Substitutions in an antibody Fv against thioredoxin

The target was thioredoxin from Myroides: MNITEILNQAEKPVLLQFFAEWCGPCKMLTRIIDESVEEVTQHVELKRIDVDQEPALSAQFQIRAVPTMVLVNKAGEVLWKHTGIMEIRDLITQISK

The starting design, with VH and VL each numbered sequentially: VH: EVQLVQSGAEVKKPGSSVKVSCKASGYTFTDYSISWVRQAPGQGLEWMGVIFLLADSTNYAQKFQGRVTITADESTSTAYMELSSLRSEDTAVYYCARGRLPYSYAFAYWGQGTLVTVSS VL: NFMLTQPHSVSESPGKTVTISCTRSSGNIEYFGVQWYQQRPGSAPTTVIYENNKRPSGVPDRFSGSIDSSSNSASLTISGLKTEDEADYYCQSIGGNSLDWVFGGGTKLTVL

Backbone model:
């Protein structure tokens, strides 16, 4: 999987959610997002990336810790990056501008 | 089949630097992180830092920040740990270790260790 | 910043069961997986448990790992103890930002 394929299919900015199966905080972030997934996906296309299955893609975005979220526009520019858990109100503010 | 083979023992003077090598084989070198861990005589294991090869980035334990540099040479599948401003307390066996998964901090493979002795 | 505290030493007879504890000083141990490493004298460590309770290929099922959330601790349990199990054992975990890779102080297991 590469970023060009993701962006070619996207109609909105893409929120990349980097995670690992062994990562407890990642599961907490996923739960937070899933509880408001309809509001989140009004603003972005959500793509979850397992860093252990996609190490090359993860390296392209310089991922050194999980969970990490990266917001990318359709031109491939990084608009925003956050490492760690985030409360849903703060997330919605970031992805809605 | 995964192997990590380290350079031989070294004797160094206080104030100098040491660079230990770790040659990897049996897997795609750039896909996995490499950590360095040391063990002073009669003491426990101490993590020093990690390199994420694809991201070309490192994280160092705060204790070693400013004295340790971890690098890699993809063409030879070799990672390096350099420790500067050596003190007698740096006398230890230095290990390289590879994670179980590309980003996992759980080690699956260990090098044989390199004894570094710091003495005047 | 956190610490992992282990007993300095434990001993038990062959054929018996021993448990080695690993207590985390801060942060919920349940969320930050725990690894266990075995180190025989003069040798590099080897992994006996990863992600709390999983065994690498080749590690006997008499080695097991568990978590006790109420005491914020992990345990390595070795049943059917053999003389070859005599070694130092280290637990390991990470901090919430995954930049703090921490080992416990180690436990010397003596098999008498």
């Amino acid at each position: 999987m590469n970023i060009t394929e993701i962006l070619n299919q996207a109609e909105k900015p893409v929120l990349l959610q980097f995670f690992a199966e062994w990562c407890g905080p990642c599961k907490m972030l996923t739960r937070i997002i899933d509880e408001s997934v309809e509001e989140v996906t009004q603003h972005v296309e959500l793509k979850r990336i397992d860093v252990d299955q996609e190490p090359a893609l993860s390296a392209q975005f310089q991922i050194r810790a999980v969970p990490t979220m990266v917001l990318v526009n359709k031109a491939g520019e990084v608009l925003w990056k956050h490492t760690g858990i985030m409360e849903i109100r703060d997330l919605i503010t970031q992805i809605s501008k | 089949e995964v192997q990590l083979v380290q350079s031989g023992a070294e004797v160094k003077k206080p104030g100098s630097s040491v660079k230990v090598s770790c040659k990897a084989s049996g897997y795609t070198f750039t896909d996995y992180s490499i950590s360095w861990v040391r063990q002073a005589p009669g003491q426990g294991l101490e993590w020093m830092g990690v390199i994420f090869l694809l991201a070309d980035s490192t994280n160092y334990a705060q204790k070693f920040q400013g004295r340790v540099t971890i690098t890699a040479d993809e063409s030879t599948s070799t990672a390096y740990m350099e420790l500067s401003s050596l003190r007698s307390e740096d006398t230890a066996v230095y290990y390289c270790a590879r994670g179980r998964l590309p980003y996992s901090y759980a080690f699956a493979y260990w090098g044989q260790g390199t004894l570094v002795t710091v003495s005047s | 910043n956190f610490m992992l505290t282990q007993p300095h030493s434990v001993s038990e007879s062959p054929g018996k069961t021993v448990t080695i504890s690993c207590t985390r000083s801060s942060g919920n141990i349940e969320y930050f997986g725990v690894q266990w490493y075995q180190q025989r004298p003069g040798s590099a460590p080897t992994t006996v448990i990863y992600e709390n309770n999983k065994r690498p290929s080749g590690v006997p099922d008499r080695f097991s790992g568990s978590i006790d959330s109420s005491s914020n601790s992990a345990s390595l349990t070795i049943s059917g103890l053999k003389t070859e199990d005599e070694a130092d054992y280290y637990c390991q975990s990470i901090g919430g930002n995954s930049l703090d890779w921490v080992f416990g102080g180690g436990t010397k297991l003596t098999v008498l």

All structures and outcomes were computed predictions, and nothing was measured in a laboratory.

The first variant combined VH N59→L / VL N97→F / VL S98→Y. The original residues only grazed the target, N59 at target R64, N97 at target A65, and S98 along target R64 to V66. Predicted binding was weaker, and the starting design remained the working design. The variant could not be placed reliably, but small polar residues may have suited this target loop better than bulkier, greasier ones.

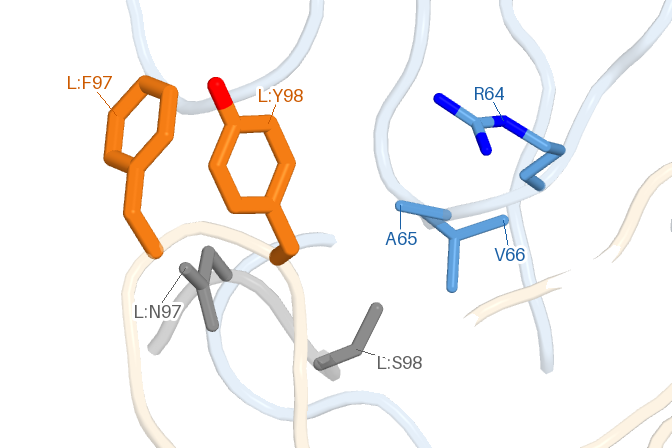
VL N97→F / VL S98→Y laid onto the earlier pose near target R64, A65 and V66, with old side chains gray, new ones orange and target residues blue. Throughout, dashed lines are the polar contacts of just the one model drawn; the discussion ignores those that don't recur across predictions.

VH P102→V replaced a CDR-H3 proline that rested against target D52 and P55. The variant was predicted to bind far worse and had no dependable pose. Valine is similar in size but lacks the ring that restrains the backbone, so proline probably helped shape the loop.

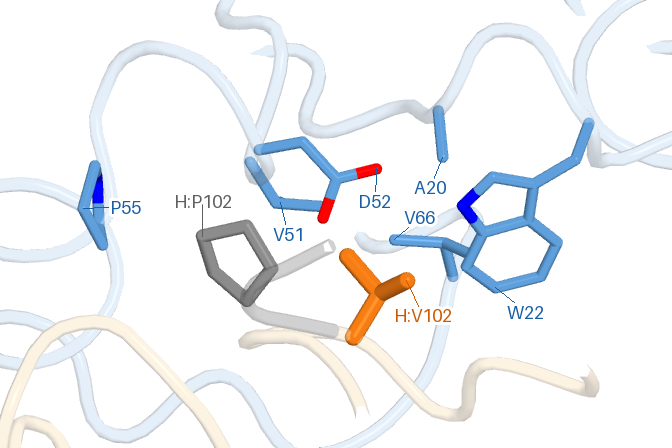
VH P102→V laid onto the earlier pose near target V51, D52 and P55.

Next came VH L101→R / VL Y31→G / VL G96→E. The leucine lay against target D52 and the tyrosine against target M28, while the glycine had no lasting contact. Predicted binding was stronger, and this became the working design. VH R101 still met target D52, now placing a positive charge by the acid. VL G31 formed a backbone-to-backbone hydrogen bond with target G24, perhaps because removing the ring allowed a closer approach, and VL E96 reached target P25. Any of these could have contributed.

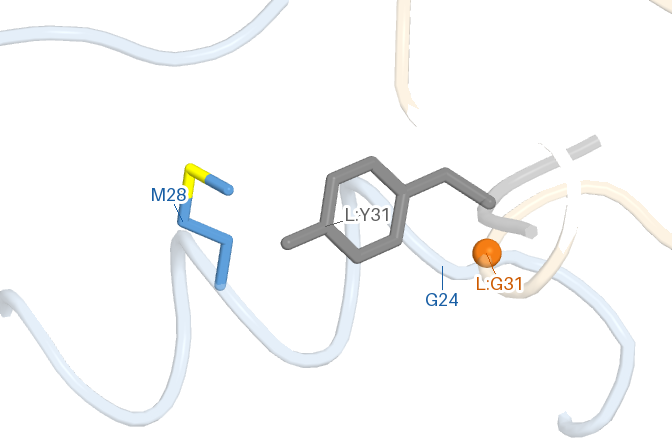
VL Y31→G with target G24 and M28.

In VH L54→I / VH Y103→W / VL G31→N, the leucine had touched target P55 and the glycine had bonded to target G24. The tyrosine had nestled against target V51, P55 and S58, hydrogen bonding to the backbone of target I63 and, through its own backbone, to target D52. The set was expected to hurt greatly and was dropped. No pose was convincing, though tryptophan may have fitted the tyrosine's site poorly.

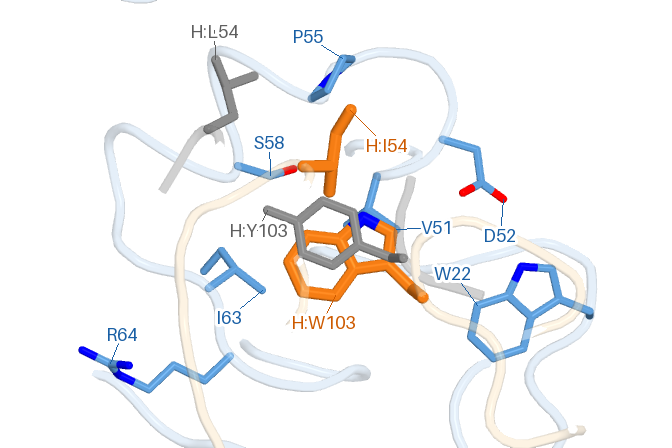
VH Y103→W / VH L54→I with target V51, D52, P55, S58 and I63.

VH F52→E / VH S57→Y / VL E96→L changed two CDR-H2 residues lying against target R64 and the glutamate on target P25. By the score it was far inferior, and its placement was uncertain. An acid near arginine looks attractive, but an aromatic ring also pairs well with arginine's flat, charged end, and losing that surface may have been one cost.

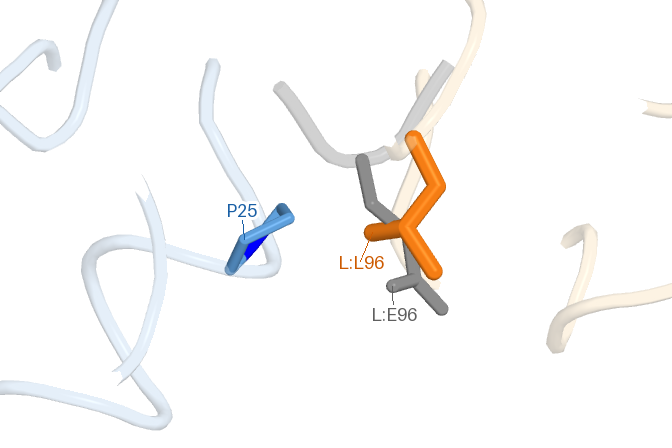
VL E96→L laid onto the earlier pose beside target P25.

VH Y103→W / VH S104→N altered the tyrosine at target V51, P55 and S58 and the neighbouring serine, which touched target W22. Predicted binding was much weaker, with no trustworthy pose. Tryptophan is larger than tyrosine and lacks its hydroxyl, a plausible problem in both variants carrying it, although neither tested it alone.

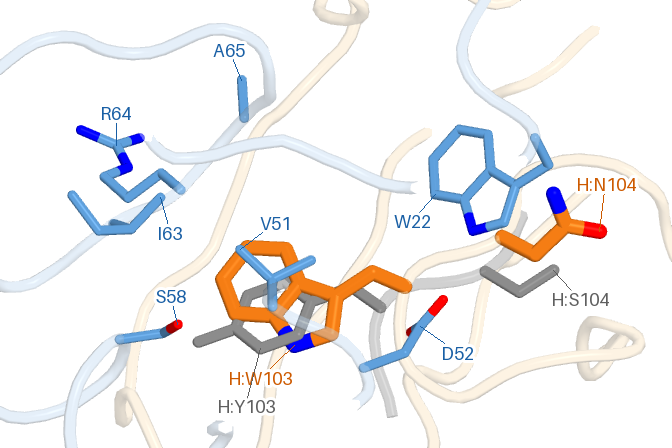
VH Y103→W / VH S104→N with target W22, V51, D52, S58 and I63.

The same two positions changed in VH Y103→M / VH S104→R / VL N97→E, along with an asparagine that brushed target A65, V66 and T83. This variant was predicted to bind far worse, and its contacts were unresolved. Methionine offered neither ring nor hydroxyl, and arginine may have crowded target W22.

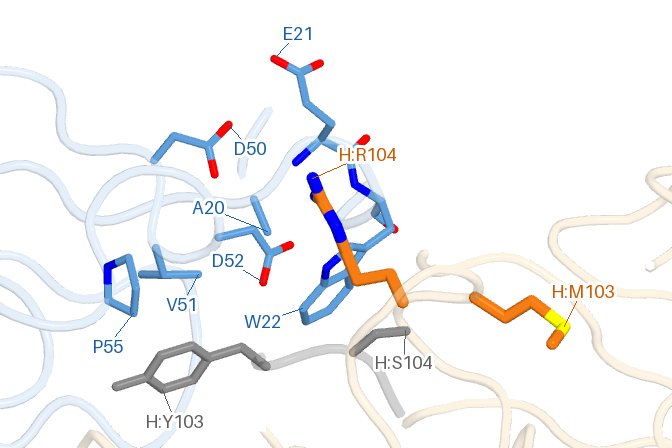
VH Y103→M / VH S104→R laid onto the earlier pose near target W22, V51, D52 and P55.

VH L54→Y exchanged only the CDR-H2 leucine on target P55. The substitution was expected to hurt badly and was not kept. No reliable pose emerged; possibly the loop, as it then stood, could not accommodate the larger ring.

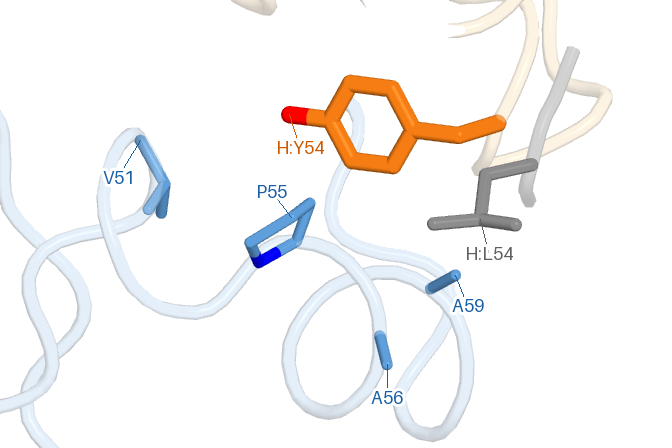
VH L54→Y with target V51, P55, A56 and A59.

VH S57→N / VH P102→E / VH Y103→R replaced the serine at target R64 and the proline and tyrosine that shared target D52 and P55. The result was far inferior by the score and could not be positioned with confidence. Two rings gave way to flexible, charged side chains, and the glutamate may also have been repelled by target D52.

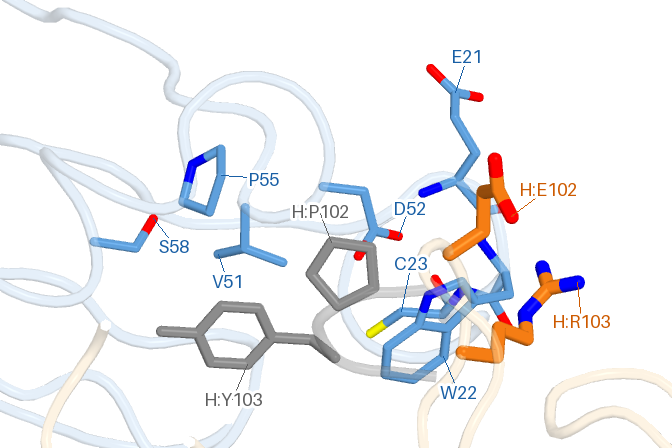
VH Y103→R / VH P102→E laid onto the earlier pose near target W22, V51, D52 and P55.

In VH A55→S / VL S98→I, the alanine had sat against target A59, and the serine had hydrogen bonded to the backbone of target V66. Predicted binding was far weaker, leaving no clear pose. One substitution made a nonpolar contact more polar and the other put a branched hydrocarbon at a hydrogen-bonding site, so either could have been responsible.

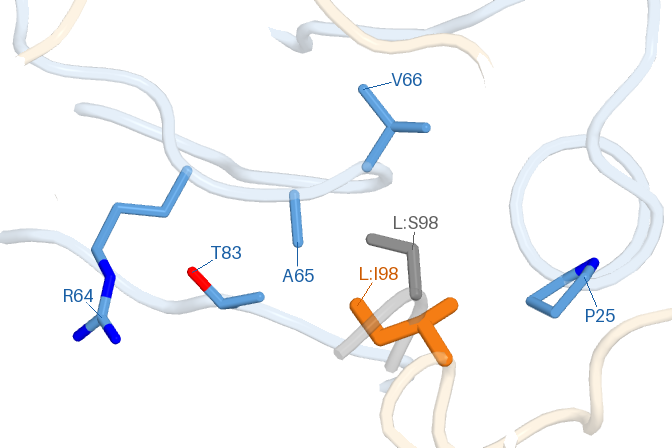
VL S98→I with target R64, A65 and V66.

VL N97→W enlarged the CDR-L3 residue that skimmed target A65, V66 and T83. It was predicted to bind much worse. The new contacts were uncertain, but a light touch need not mean spare room, and tryptophan was probably too bulky here.

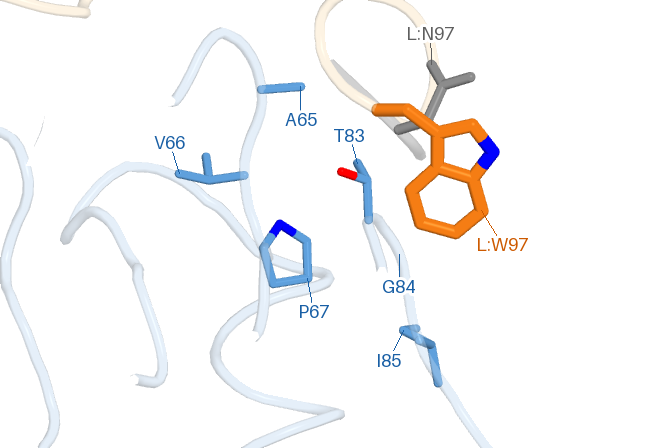
VL N97→W with target A65, V66, T83 and G84.

VH S57→H / VH T58→Q / VL N97→W joined that substitution to changes at two residues on target R64, which the serine touched and the threonine held by a backbone hydrogen bond. Together they were expected to hurt severely, and no firm pose resulted. Since the tryptophan had been damaging alone, this said little about the VH positions.

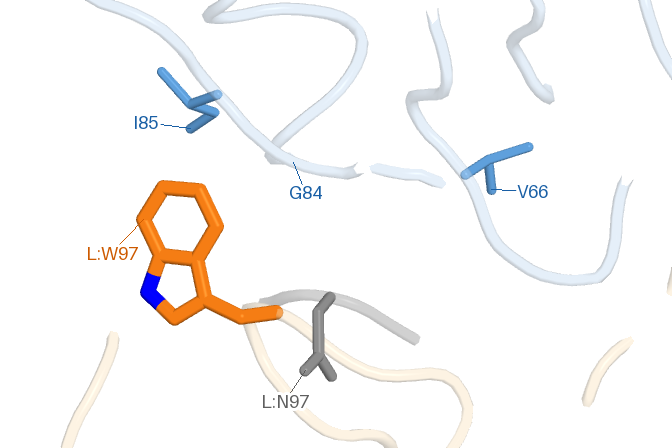
VL N97→W laid onto the earlier pose near target V66, G84 and I85.

VH P102→H / VL E51→L / VL E96→V removed the proline at target D52 and P55 and two glutamates, the first just reaching target W22 and the second resting on target P25. The score rated it far inferior, without a credible pose. Losing the proline may have been enough, and the VL effects could not be separated.

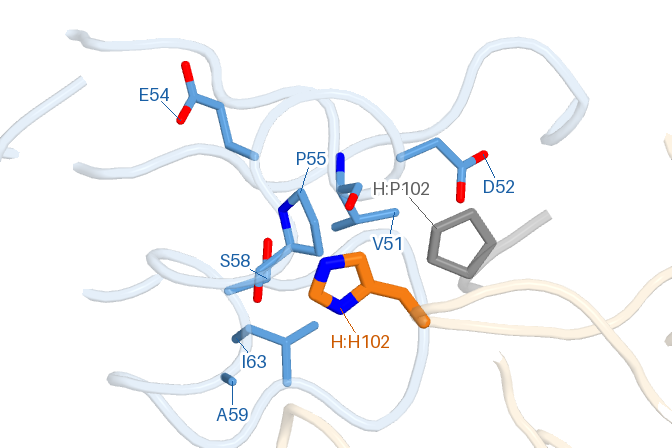
VH P102→H laid onto the earlier pose near target V51, D52 and P55.

VL F32→R changed the CDR-L1 phenylalanine lying on target P25. Predicted binding became much weaker and the placement doubtful. Aromatic faces sit well against proline rings, and a flexible, charged arginine was likely a poor replacement.

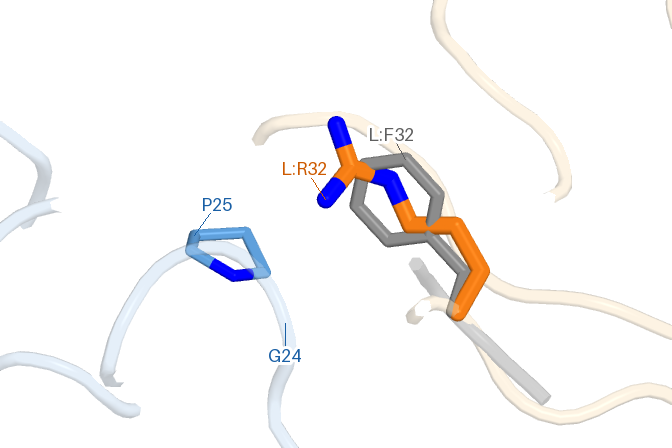
VL F32→R laid onto the earlier pose beside target G24 and P25.

VH L54→F / VH S57→D / VH P102→R altered the leucine at target P55, the serine at target R64 and the proline at target D52 and P55. This was a far poorer predicted binder with no settled pose. Although both new charges were opposite to those of their target neighbours, any attraction apparently could not offset other costs, such as losing the proline.

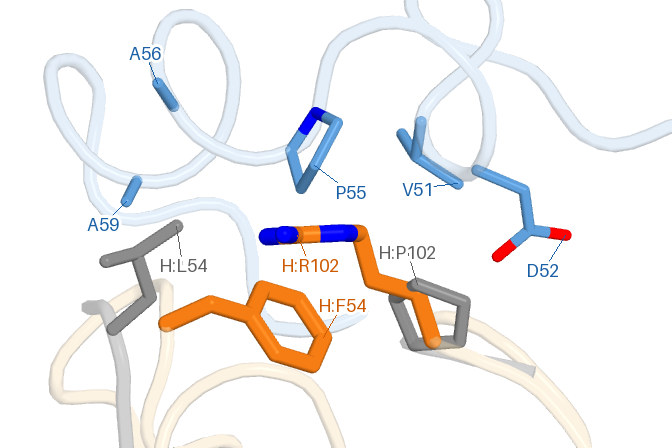
VH P102→R / VH L54→F laid onto the earlier pose near target D52, P55, A56 and A59.

VH P102→V was then made in the working design carrying VH R101, where the proline still met target D52 and P55. It was again predicted to bind far worse, and its contacts could not be read. The same result in two backgrounds supported a need for proline's particular shape.

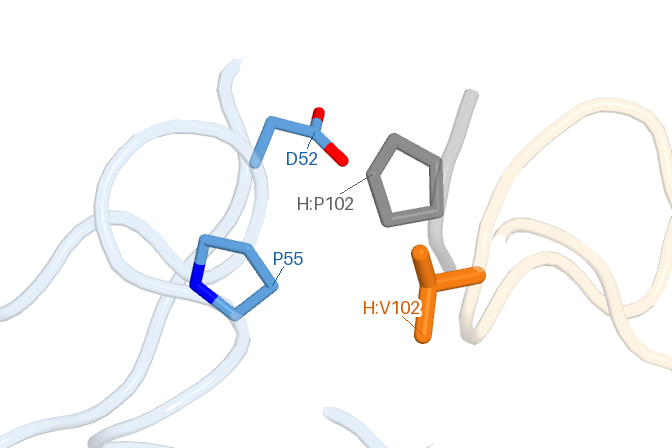
VH P102→V with target D52 and P55.

VH L53→P changed a CDR-H2 leucine that made no consistent contact with the target. The substitution was expected to help and entered the working design. The proline made no steady contact either, and neighbouring VH L54 lost its contact with target P55. The contacts did not explain the gain, though proline may have favored a useful loop conformation.

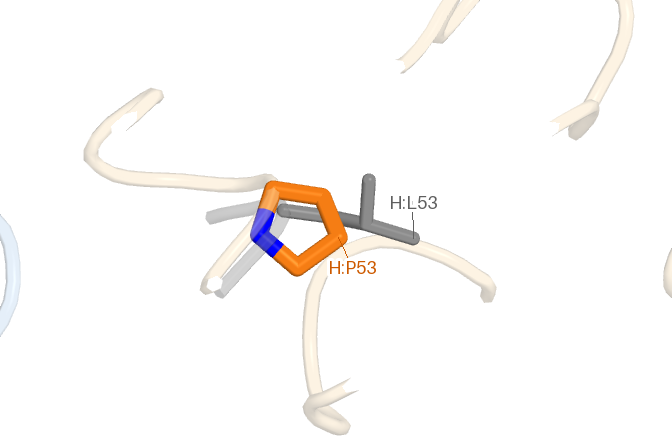
VH L53→P, with no target residue close enough to be drawn.

In VH L54→Y / VL N97→D, the leucine being replaced now lay against target A56 and A59, and the asparagine lightly touched target A65, V66 and T83. Predicted binding was much stronger, and both substitutions were kept. VH Y54 covered target P55, A56 and A59, while VL D97 only grazed target A65. VH D31, P53 and P102 also gained contact with target P55. In exchange, VH A55 left target A59, VL L99 left target A65, and VH Y103 lost its hydrogen bond to the backbone of target I63. Because VH L54→Y alone had hurt earlier, VH P53 may have prepared the loop for the ring, but VL D97 could also have made the difference.

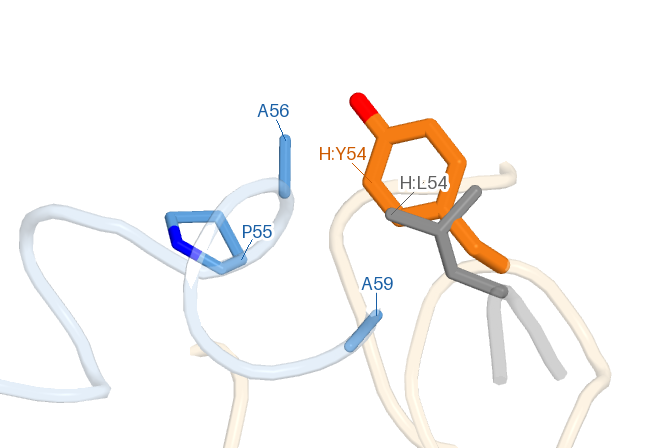
VH L54→Y with target P55, A56 and A59.

That variant was the best overall and was predicted to bind far better than the start, with a confidently modelled interface. It carried VH L53→P / VH L54→Y / VH L101→R / VL Y31→G / VL G96→E / VL N97→D.

Its sequence was: VH: EVQLVQSGAEVKKPGSSVKVSCKASGYTFTDYSISWVRQAPGQGLEWMGVIFPYADSTNYAQKFQGRVTITADESTSTAYMELSSLRSEDTAVYYCARGRRPYSYAFAYWGQGTLVTVSS VL: NFMLTQPHSVSESPGKTVTISCTRSSGNIEGFGVQWYQQRPGSAPTTVIYENNKRPSGVPDRFSGSIDSSSNSASLTISGLKTEDEADYYCQSIGEDSLDWVFGGGTKLTVL

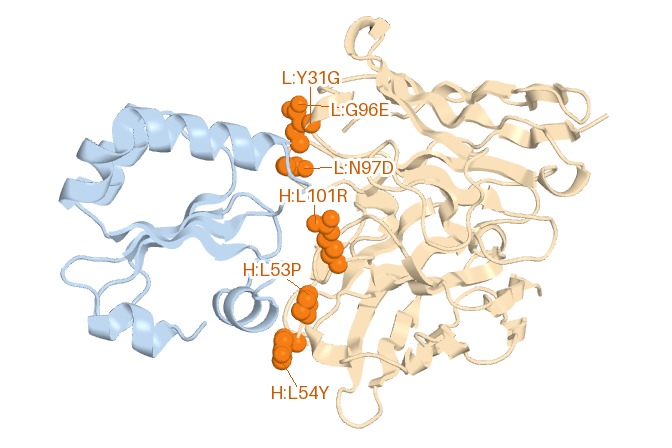
The whole final complex, with the target pale blue, the binder pale orange and side chains that differ from the start as orange spheres.

The predictions favored a binder that gathered rings around target P55. VH P102 had the clearest support, since every variant replacing it fared far worse. Tyrosine appeared preferable at VH 103, although it was never changed alone; in the final model it touched target V51, P55 and S58 and hydrogen bonded to target D52 and the backbone of target A59. Proline was favored at VH 53, while tyrosine at VH 54 was favored only alongside VH P53 and VL D97. Arginine at VH 101, beside target D52, belonged to a helpful combination.

Around target W22 to P25, the favored arrangement had an aromatic VL F32, a glycine at VL 31 bonding to the backbone of target G24, and VH S104 and Y105 against target W22. Target R64 was held by the ring of VH F52 and the small polar VH S57, T58 and N59, while VL S98 bonded to the backbone of target V66. The predictions argued most directly against replacing VH P102, putting arginine at VL 32 or putting tryptophan at VL 97. Less directly, they argued against replacing VH Y103 or enlarging the small polar residues facing target R64 to V66.